Scientist: One residue stands out on this target, a PepSY domain-containing protein from Halomonadaceae: a tryptophan on a strand, a broad greasy surface for a binder to cover. Here are the sequences, both numbered from the first residue shown.

Target: MKTLTHWIAPLTLAGMTGTALADGGGLSQDDLMRLLDGADAYGFSHYAELDLDDDQRLELEGWRDDGWELEVDMRVEDGTLLHEAQARSQIPDWSLTGDQLRQALANAHRNGLQRFSTLEVDGVDDIEVEGLDGDGRELELTLDHDLKVTGVEHD

Starting minibinder, 66 residues: EERIRFRIFPDRIIIYIPEGVIAPGFRLVSAEIVHLEDDYADVHFTWRDADGQEWYELIRFERPRQ

Predicted structure:
Amino acid sequence: MKTLTHWIAPLTLAGMTGTALADGGGLSQDDLMRLLDGADAYGFSHYAELDLDDDQRLELEGWRDDGWELEVDMRVEDGTLLHEAQARSQIPDWSLTGDQLRQALANAHRNGLQRFSTLEVDGVDDIEVEGLDGDGRELELTLDHDLKVTGVEHD
Amino acid sequence: EERIRFRIFPDRIIIYIPEGVIAPGFRLVSAEIVHLEDDYADVHFTWRDADGQEWYELIRFERPRQ
């Protein structure tokens, strides 16, 4: 029996191929913000997780304000919707609004995160942001729910 | 890992979904083509989980880009 968090979508995205667009891996801040602007169109009111898969696909997990949990996979190159999943769910109190998400990412960038790969809200505890610093080394930042950086780990 | 495979025809798409890629407890209720083109298809799936809750997925199946 697995005790891990269940997978929201019943299928993983199949058969897709693309070219890597990122130089040195991860997403630049400008590309990340552009993709988030595209994500607004899918109705996200709150977010729990962003995950860059193979530098080609940005996976977003969150909620609409009408009672649906939402997962969206977007092709990084052009923002094309590759996968969308919806199920009935309520917005957790600890999730981030779109404005809070952007502020967290901006704070991470200001603290050395030059290339983005992952953001995860760990319930009421922490927000973790991962990617690469200016030297191309792995960087993990921990933020609190006031969106302040409280931890920095370099590889 | 097992992967979903597919073939696009002028009038249909055939999708092979191995059991290993389906989340535990989910069963397929329906699959409907939303768009069908030479190089991609958008397919809307409805699933039901073990608790009877319905889940909706829209997936774009694309041929590899050159």
């Amino acid at each position: 029996m697995k005790t891990l968090t269940h997978w929201i979508a019943p299928l993983t995205l199949a058969g897709m191929t693309g070219t890597a667009l990122a130089d040195g891996g991860g997403l630049s801040q400008d590309d990340l913000m552009r993709l988030l602007d595209g994500a607004d169109a899918y109705g996200f009111s709150h977010y729990a997780e962003l995950d860059l898969d193979d530098d080609q696909r940005l996976e977003l997990e969150g909620w609409r304000d009408d009672g649906w949990e939402l997962e969206v996979d977007m092709r990084v190159e052009d923002g094309t919707l590759l996968h969308e999943a919806q199920a009935r769910s309520q917005i957790p109190d600890w999730s981030l609004t779109g404005d809070q998400l952007r502020q967290a990412l901006a704070n991470a960038h200001r603290n050395g995160l030059q290339r983005f790969s992952t953001l995860e809200v760990d319930g009421v505890d922490d927000i973790e942001v991962e990617g690469l610093d200016g030297d191309g080394r792995e960087l993990e930042l921990t933020l609190d729910h006031d969106l302040k950086v409280t931890g920095v780990e370099h590889d | 890992e097992e992967r979903i495979r597919f073939r696009i025809f002028p009038d249909r798409i055939i999708i092979y979904i191995p059991e290993g890629v389906i989340a535990p407890g989910f069963r397929l209720v329906s699959a409907e083509i939303v768009h069908l083109e030479d190089d991609y298809a958008d397919v809307h799936f409805t699933w039901r989980d073990a608790d009877g809750q319905e889940w909706y997925e829209l997936i774009r199946f694309e041929r590899p880009r050159q």

Colleague: That tryptophan is the target's Trp68. Nearby are a strand running through Leu82, Glu84 and Gln86, and a loop from Ile8 to Leu13. The binder lays its fifth strand along the first and rests loop residues on the second. Bear in mind that the structures are models, and that every effect on binding we discuss comes from a calculated interface score, not from an experiment.

Scientist: Start with W55Y, on the binder's fifth strand. Is this candidate predicted to be a poorer binder than the baseline, the starting design?

Colleague: Yes, a poorer binder by prediction, so the baseline stays. Trp55 packs against the target's Ile8, Pro10 and Ala87. The candidate has no reliable predicted pose, so its contacts can't be read. Tyrosine is still aromatic but smaller, and may cover less of that patch.

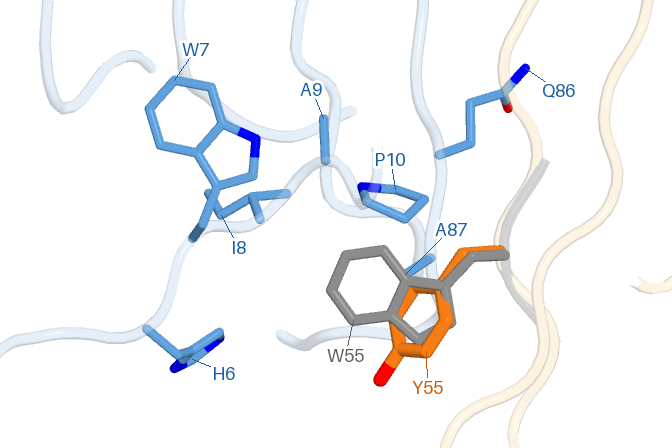
W55Y near the target's Ile8, Pro10 and Ala87 (blue), with the old side chain gray and the new one orange, laid onto the earlier design's pose. Here and below, any dashes link polar atoms that lie close in one sampled model; the text follows the consensus of the predictions, so the two can differ.

Scientist: Next, W47I/Q53E, on strands four and five. Does this pair weaken or strengthen the predicted association?

Colleague: It weakens it greatly in the prediction, and the baseline is unchanged. Trp47 packs on the target's Pro10 and Leu11, while Gln53's side chain hydrogen-bonds to the backbone of Arg88. Neither contact can be confirmed in the candidate's uncertain model. Isoleucine lacks tryptophan's wide aromatic face, which may matter against proline, but the two mutations aren't separated.

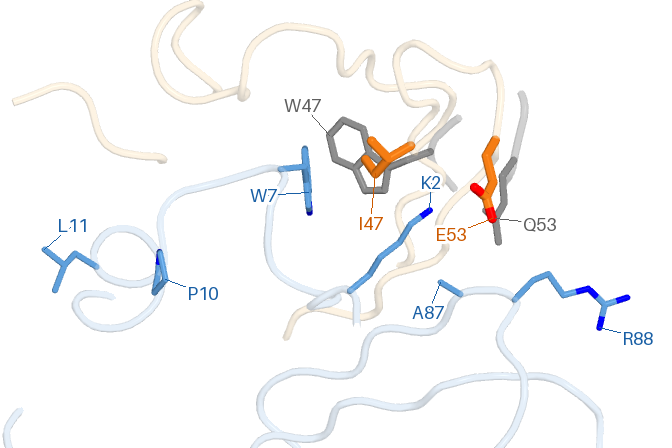
W47I/Q53E, with the target's Pro10, Leu11 and Arg88 among the residues drawn.

Scientist: With F6L, on the first strand, would the binder be expected to hold the target more firmly?

Colleague: No, less firmly, according to the prediction, and the baseline stands. Phe6 makes no lasting contact with the target, and the candidate's own placement is unclear. The interface contacts therefore don't explain the loss.

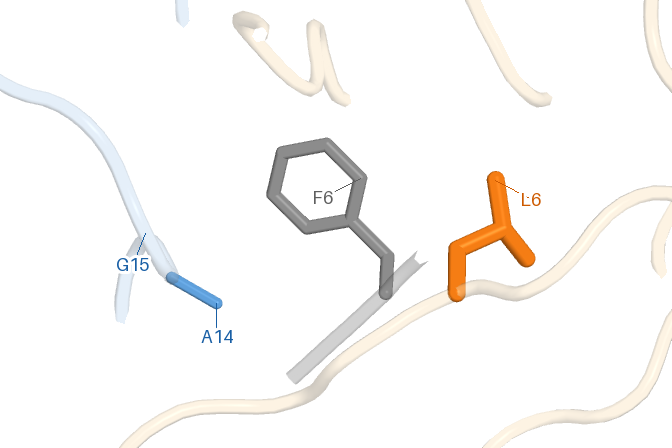
F6L, laid onto the earlier design's pose, with the target's Ala14 and Gly15.

Scientist: Now four at once: I17K/F26E/Q53A/P64D. Is that candidate predicted to be a poorer binder?

Colleague: Yes, a far poorer one in the prediction, so it isn't carried forward. In the baseline, Ile17 packs on the target's Leu11, Phe26 on Pro10, and Gln53 bonds to Arg88's backbone; Pro64 has no steady contact. The candidate gives no trustworthy interface. Charged lysine and glutamate are probably poor replacements for greasy side chains on Leu11 and Pro10, though the blame can't be divided.

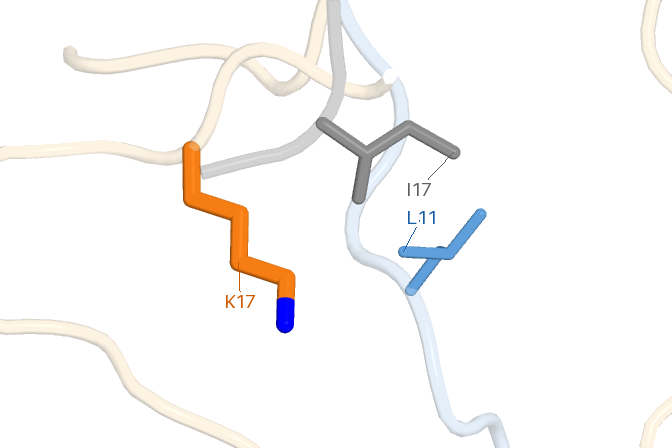
I17K, laid onto the earlier design's pose, beside the target's Leu11.

Scientist: And L58S/I59E, adjacent on strand five: a weaker or stronger predicted association?

Colleague: Much weaker, by prediction. The baseline holds. Leu58 pairs with the target's Glu84 through a backbone hydrogen bond, and Ile59 packs on Leu11 and His83. No settled pose shows what survives. Placing glutamate's charge where isoleucine met Leu11 is a likely problem, but serine came with it.

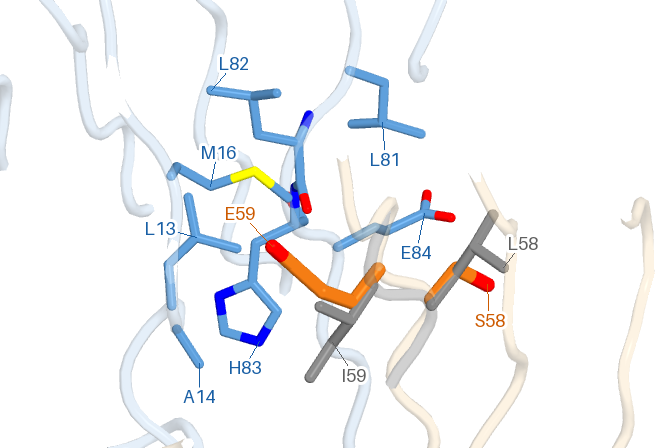
L58S/I59E, laid onto the earlier design's pose, with the target's Leu81, His83 and Glu84 among the residues drawn.

Scientist: Y56F touches the tryptophan we opened with. Would it be expected to make the binder hold more firmly?

Colleague: No, about as firmly as before in the prediction, so the baseline is kept. Tyr56 packs on the target's Trp68 and makes a backbone hydrogen bond to Gln86. Phe56 does both, and Ile59 also picks up Leu13. The likely reason is that the aromatic ring remains, while the lost hydroxyl had no listed contact.

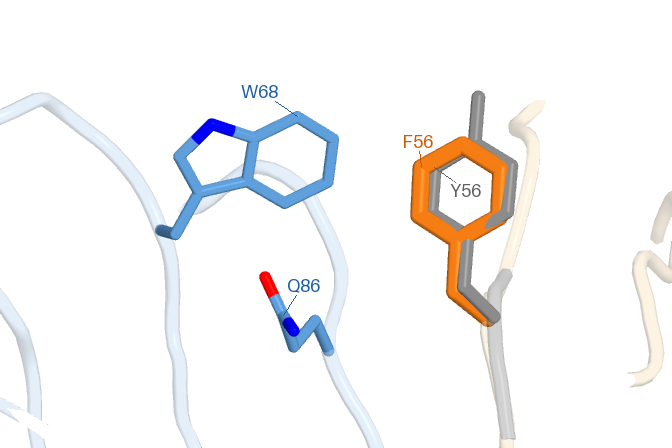
Y56F beside the target's Trp68 and Gln86.

Scientist: Then Q53R/E57D, both on strand five. Is this candidate a poorer binder, by prediction?

Colleague: Yes, poorer, and the baseline remains. Glu57 is busy: it packs on the target's Pro10, His83 and Ala85, and its side chain hydrogen-bonds to His83 and to Leu11's backbone. Gln53 bonds to Arg88's backbone. The candidate's pose is too uncertain to follow either residue. Aspartate keeps the charge but is shorter, so it may not reach as well; arginine could also contribute.

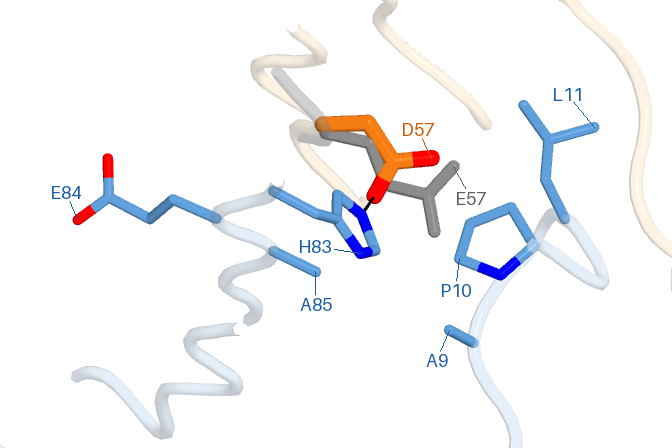
E57D, with the target's Pro10, Leu11, His83 and Ala85 among the residues drawn.

Scientist: W55Y returns, in company: W55Y/Y56L/L58R/I59V. Does the set weaken or strengthen the predicted association?

Colleague: It strengthens it in the prediction, and this candidate becomes the baseline. Tyr55 keeps all of Trp55's contacts, and Leu56 keeps both Trp68 and the Gln86 backbone bond. Arg58 retains the backbone bond to Glu84 and adds packing on Leu81. Val59 moves from Leu11 and His83 to Leu13. Elsewhere, Val21 gains a backbone bond with Thr12 and Arg60 reaches Leu82, while Ile17 loses Leu11 and Glu57 loses Ala85. A positive arginine near the target's negative Glu84 may help, but the set can't be untangled.

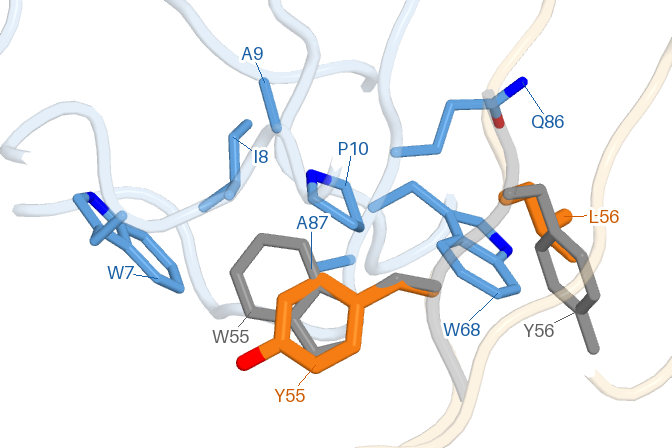
W55Y/Y56L, with the target's Ile8, Pro10, Trp68 and Ala87 among the residues drawn.

Scientist: On that new baseline, E54V/L56A. Would the binder be expected to hold more firmly?

Colleague: No, far less firmly in the prediction, so the mutations are dropped. Leu56 covers Trp68 and bonds through its backbone to Gln86; Glu54 only grazes that area. The candidate offers no dependable contacts to compare. Alanine is much smaller than leucine and probably leaves Trp68 poorly covered, though valine may share the blame.

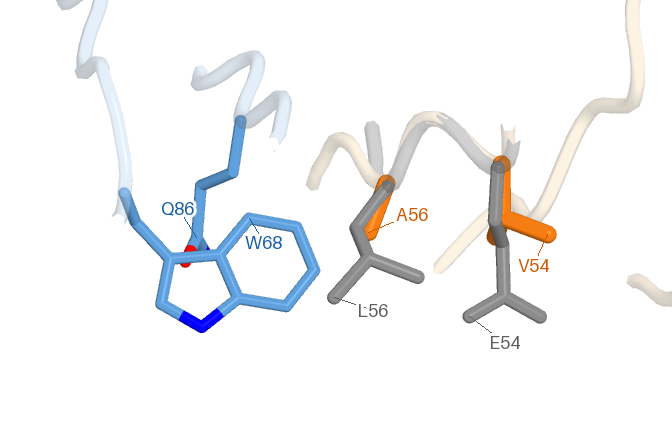
E54V/L56A, laid onto the earlier design's pose, beside the target's Trp68 and Gln86.

Scientist: R12Q/V21A, on strand two and in a loop. Is it predicted to be a poorer binder?

Colleague: No, a better one by prediction, and it becomes the baseline. Residue 12 has no steady target contact before or after. Ala21 keeps Val21's backbone bond with the target's Thr12. Ile17 regains Leu11 and Leu56 adds Gln86. Those gains fit the result, but why these two mutations produce them isn't clear.

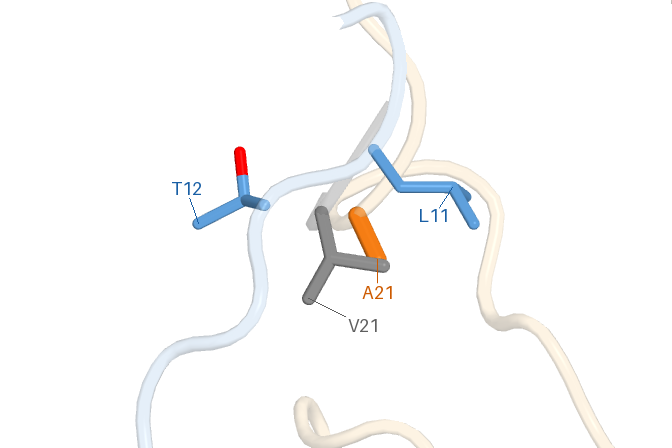
V21A beside the target's Leu11 and Thr12.

Scientist: D42L, on strand four: weaker or stronger association, by prediction?

Colleague: Stronger, so D42L is carried forward. Neither Asp42 nor Leu42 has a steady target contact. At the interface, Tyr55 trades Ile8 for Trp7, Glu57 regains Ala85, Arg58 packs on Glu84, and Leu56 loses Gln86. The change acts indirectly, and the contacts don't say how.

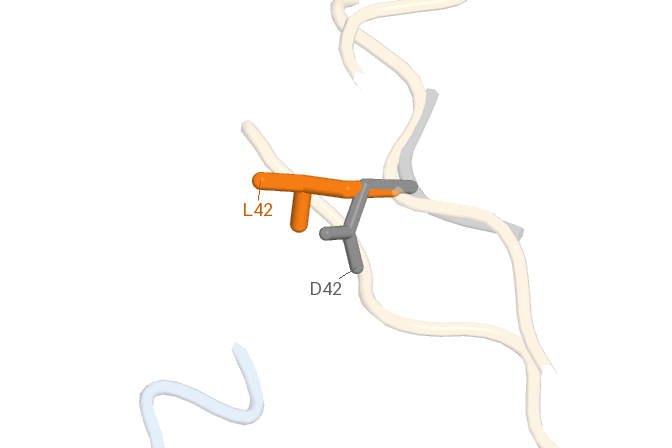
D42L, with no target residue close enough to be drawn.

Scientist: Now R58F alone. Would the binder be expected to hold on more firmly?

Colleague: No, less firmly in the prediction, and Arg58 stays. In this baseline it packs on the target's Glu84, bonds to it through the backbone, and forms a salt bridge with it. Phe58 keeps the first two but has no charge for the third, a plausible reason for the loss. Contacts also shift elsewhere: Ile4 leaves Met16, and Tyr55 swaps Trp7 for Ile8.

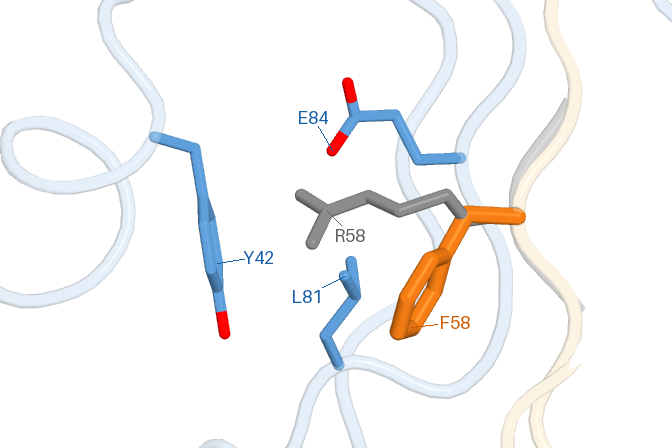
R58F, with the target's Tyr42, Leu81 and Glu84.

Scientist: A21I/E54D, then. Is this candidate a poorer binder by prediction?

Colleague: Yes, far poorer, so the baseline stays. Ile21 keeps the backbone bond to Thr12 and even packs on the target's Gly15. But Tyr55 loses Trp7, Val59 loses Leu13 and Phe61 loses Met16, while Asp54 loses Glu54's slight touch. Isoleucine's extra bulk may disturb its surroundings, though aspartate could be involved.

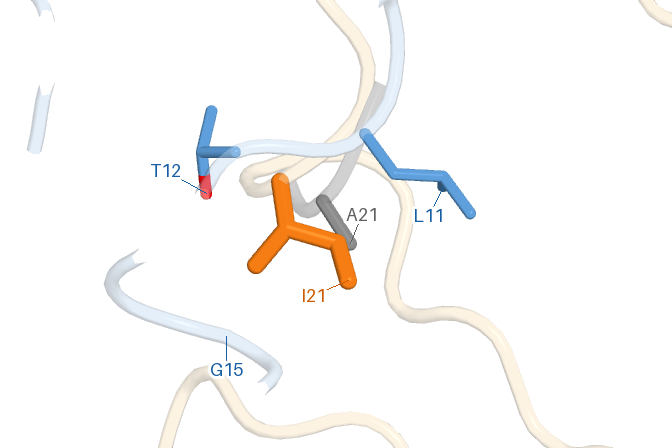
A21I beside the target's Leu11, Thr12 and Gly15.

Scientist: H44R, on strand four: does it weaken or strengthen the predicted association?

Colleague: It strengthens it, by prediction, and Arg44 joins the baseline. Neither His44 nor Arg44 has a steady target contact, and the only listed change is a loss, Ile4 from Met16. The contacts leave this gain unexplained.

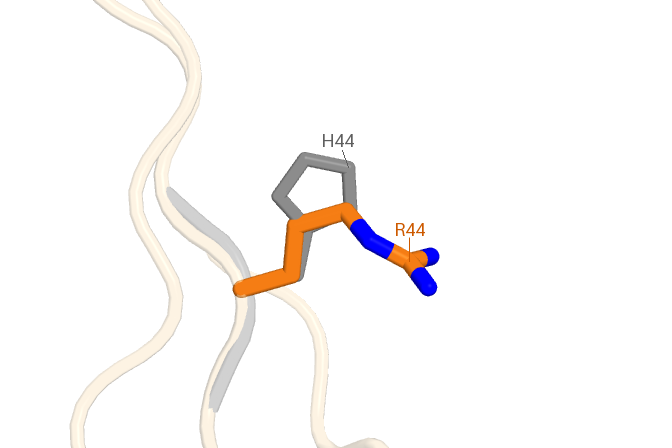
H44R, with no target residue close enough to be drawn.

Scientist: R7E/Q53N, on strands one and five. Would this pair be expected to make the binder hold more firmly?

Colleague: Yes, more firmly in the prediction, and the pair becomes part of the baseline. Gln53 bonded to Arg88's backbone in the starting design, but has no steady contact in the current one; Asn53 has none either, nor does residue 7. Glu54 now packs on Trp68 and Glu57 on Ala9. Those additions suit the gain, but neither mutation can be credited.

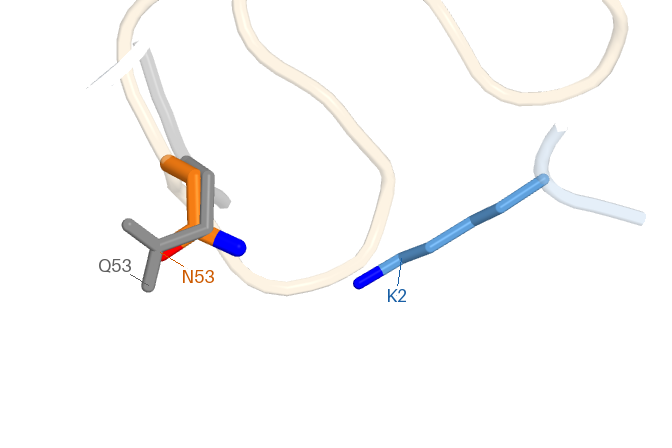
Q53N, with the target's Lys2.

Scientist: Another foursome: A21V/A23L/F26Y/E62Y. Is it predicted to be a poorer binder?

Colleague: Yes, much poorer, and none of it is kept. Ala21 and Ala23 make backbone bonds to the target's Thr12 and Pro10, Ala23 and Phe26 pack on Pro10, and Glu62 forms a salt bridge with Arg75. The candidate's interface can't be resolved. Uncharged tyrosine can't replace Glu62's salt bridge, one probable cost among four mutations.

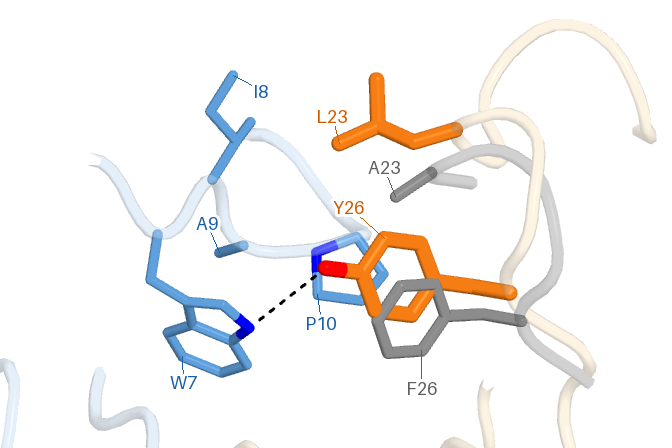
A23L/F26Y, with the target's Ile8, Ala9 and Pro10 among the residues drawn.

Scientist: Back to position 58 with R58E. A weaker or stronger predicted association?

Colleague: Much weaker, by prediction, so arginine remains. Arg58 packs on the target's Leu81 and Glu84, with a backbone bond and a salt bridge to Glu84. Glutamate would bring negative charge towards negative charge, which probably repels. The candidate's pose is too unsure to show more.

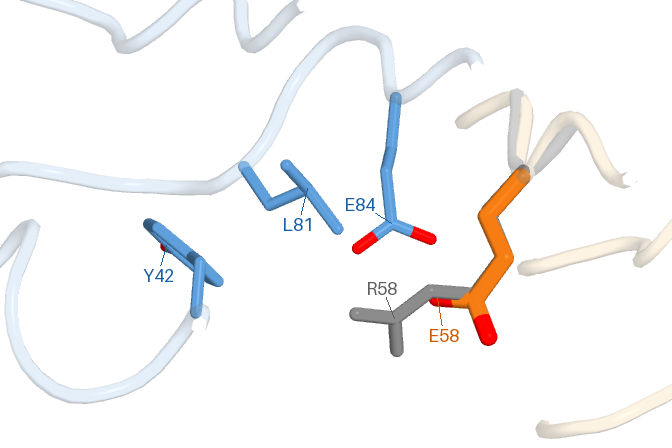
R58E, laid onto the earlier design's pose, with the target's Tyr42, Leu81 and Glu84.

Scientist: And R58I: would the binder be expected to hold more firmly?

Colleague: No, less firmly in the prediction; the baseline is unchanged. Ile58 keeps the backbone bond and packing on Glu84 but loses Leu81 and the salt bridge. Glu54 also leaves Trp68. An uncharged side chain again seems a poor partner for Glu84.

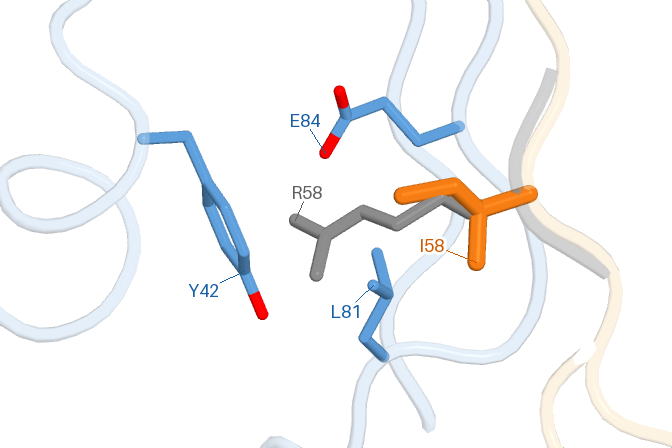
R58I, with the target's Tyr42, Leu81 and Glu84.

Scientist: Last, I17F/R58L. Is it a poorer binder by prediction?

Colleague: Yes, poorer, so it isn't adopted. Phe17 still packs on the target's Leu11, as Ile17 does. Leu58 keeps only the backbone bond to Glu84, and Glu54 again loses Trp68. The missing charge at 58 is the likelier cause, though Phe17 isn't tested alone.

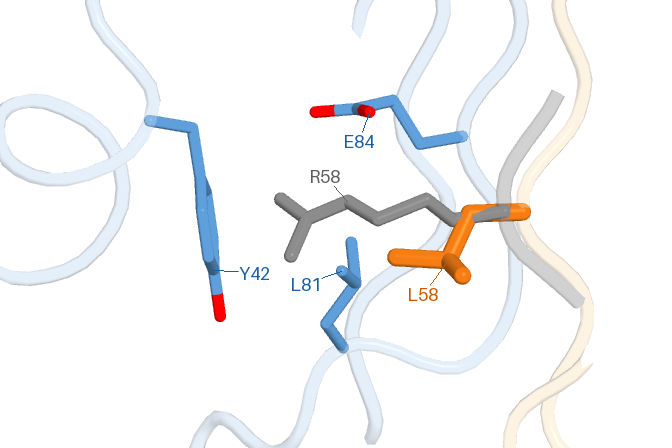
R58L, with the target's Tyr42, Leu81 and Glu84.

Scientist: So which design finishes on top?

Colleague: The baseline set by R7E/Q53N, which is predicted to bind far better than the starting design. Whether it binds in reality is unknown.

Final design: EERIRFEIFPDQIIIYIPEGAIAPGFRLVSAEIVHLEDDYALVRFTWRDADGNEYLERVRFERPRQ

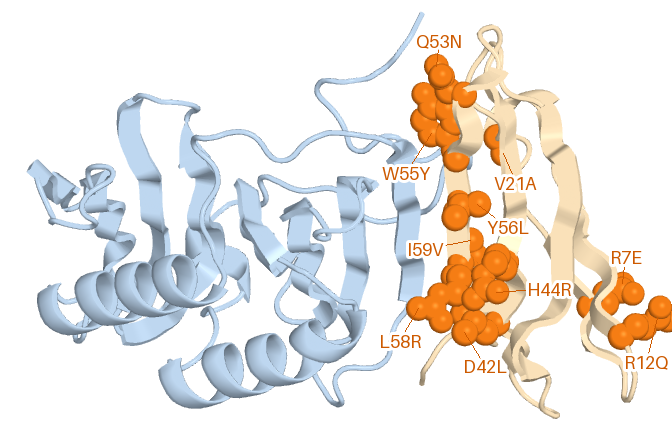
The whole final complex, target pale blue and binder pale orange, with side chains that differ from the start as orange spheres.

Scientist: What does this target want from a binder, then?

Colleague: The predictions favor arginine at 58 most clearly: phenylalanine, isoleucine and glutamate each do worse there alone. It answers Glu84's negative charge, so avoid acids and uncharged side chains. At 56, Trp68 accepts tyrosine, phenylalanine or leucine, but alanine looks too small, with the caveat that it was paired with E54V.

For the loop from Ile8 to Leu13, the predictions favor greasy side chains: Ile17, Phe26, Trp47, an aromatic at 55, and valine or isoleucine at 59. Charge at 17, 26 or 59 appears only in losing groups. Tyrosine at 55 does worse alone in the starting design, yet sits in the best one, so its neighbors matter.

Keep Glu57 for His83 and Leu11's backbone, and Glu62 for Arg75; their replacements were tested only in groups. A small residue at 21 looks safer than isoleucine, with the same doubt. And don't ignore positions away from the interface: D42L and H44R each help by prediction without touching the target, for reasons the contacts don't reveal.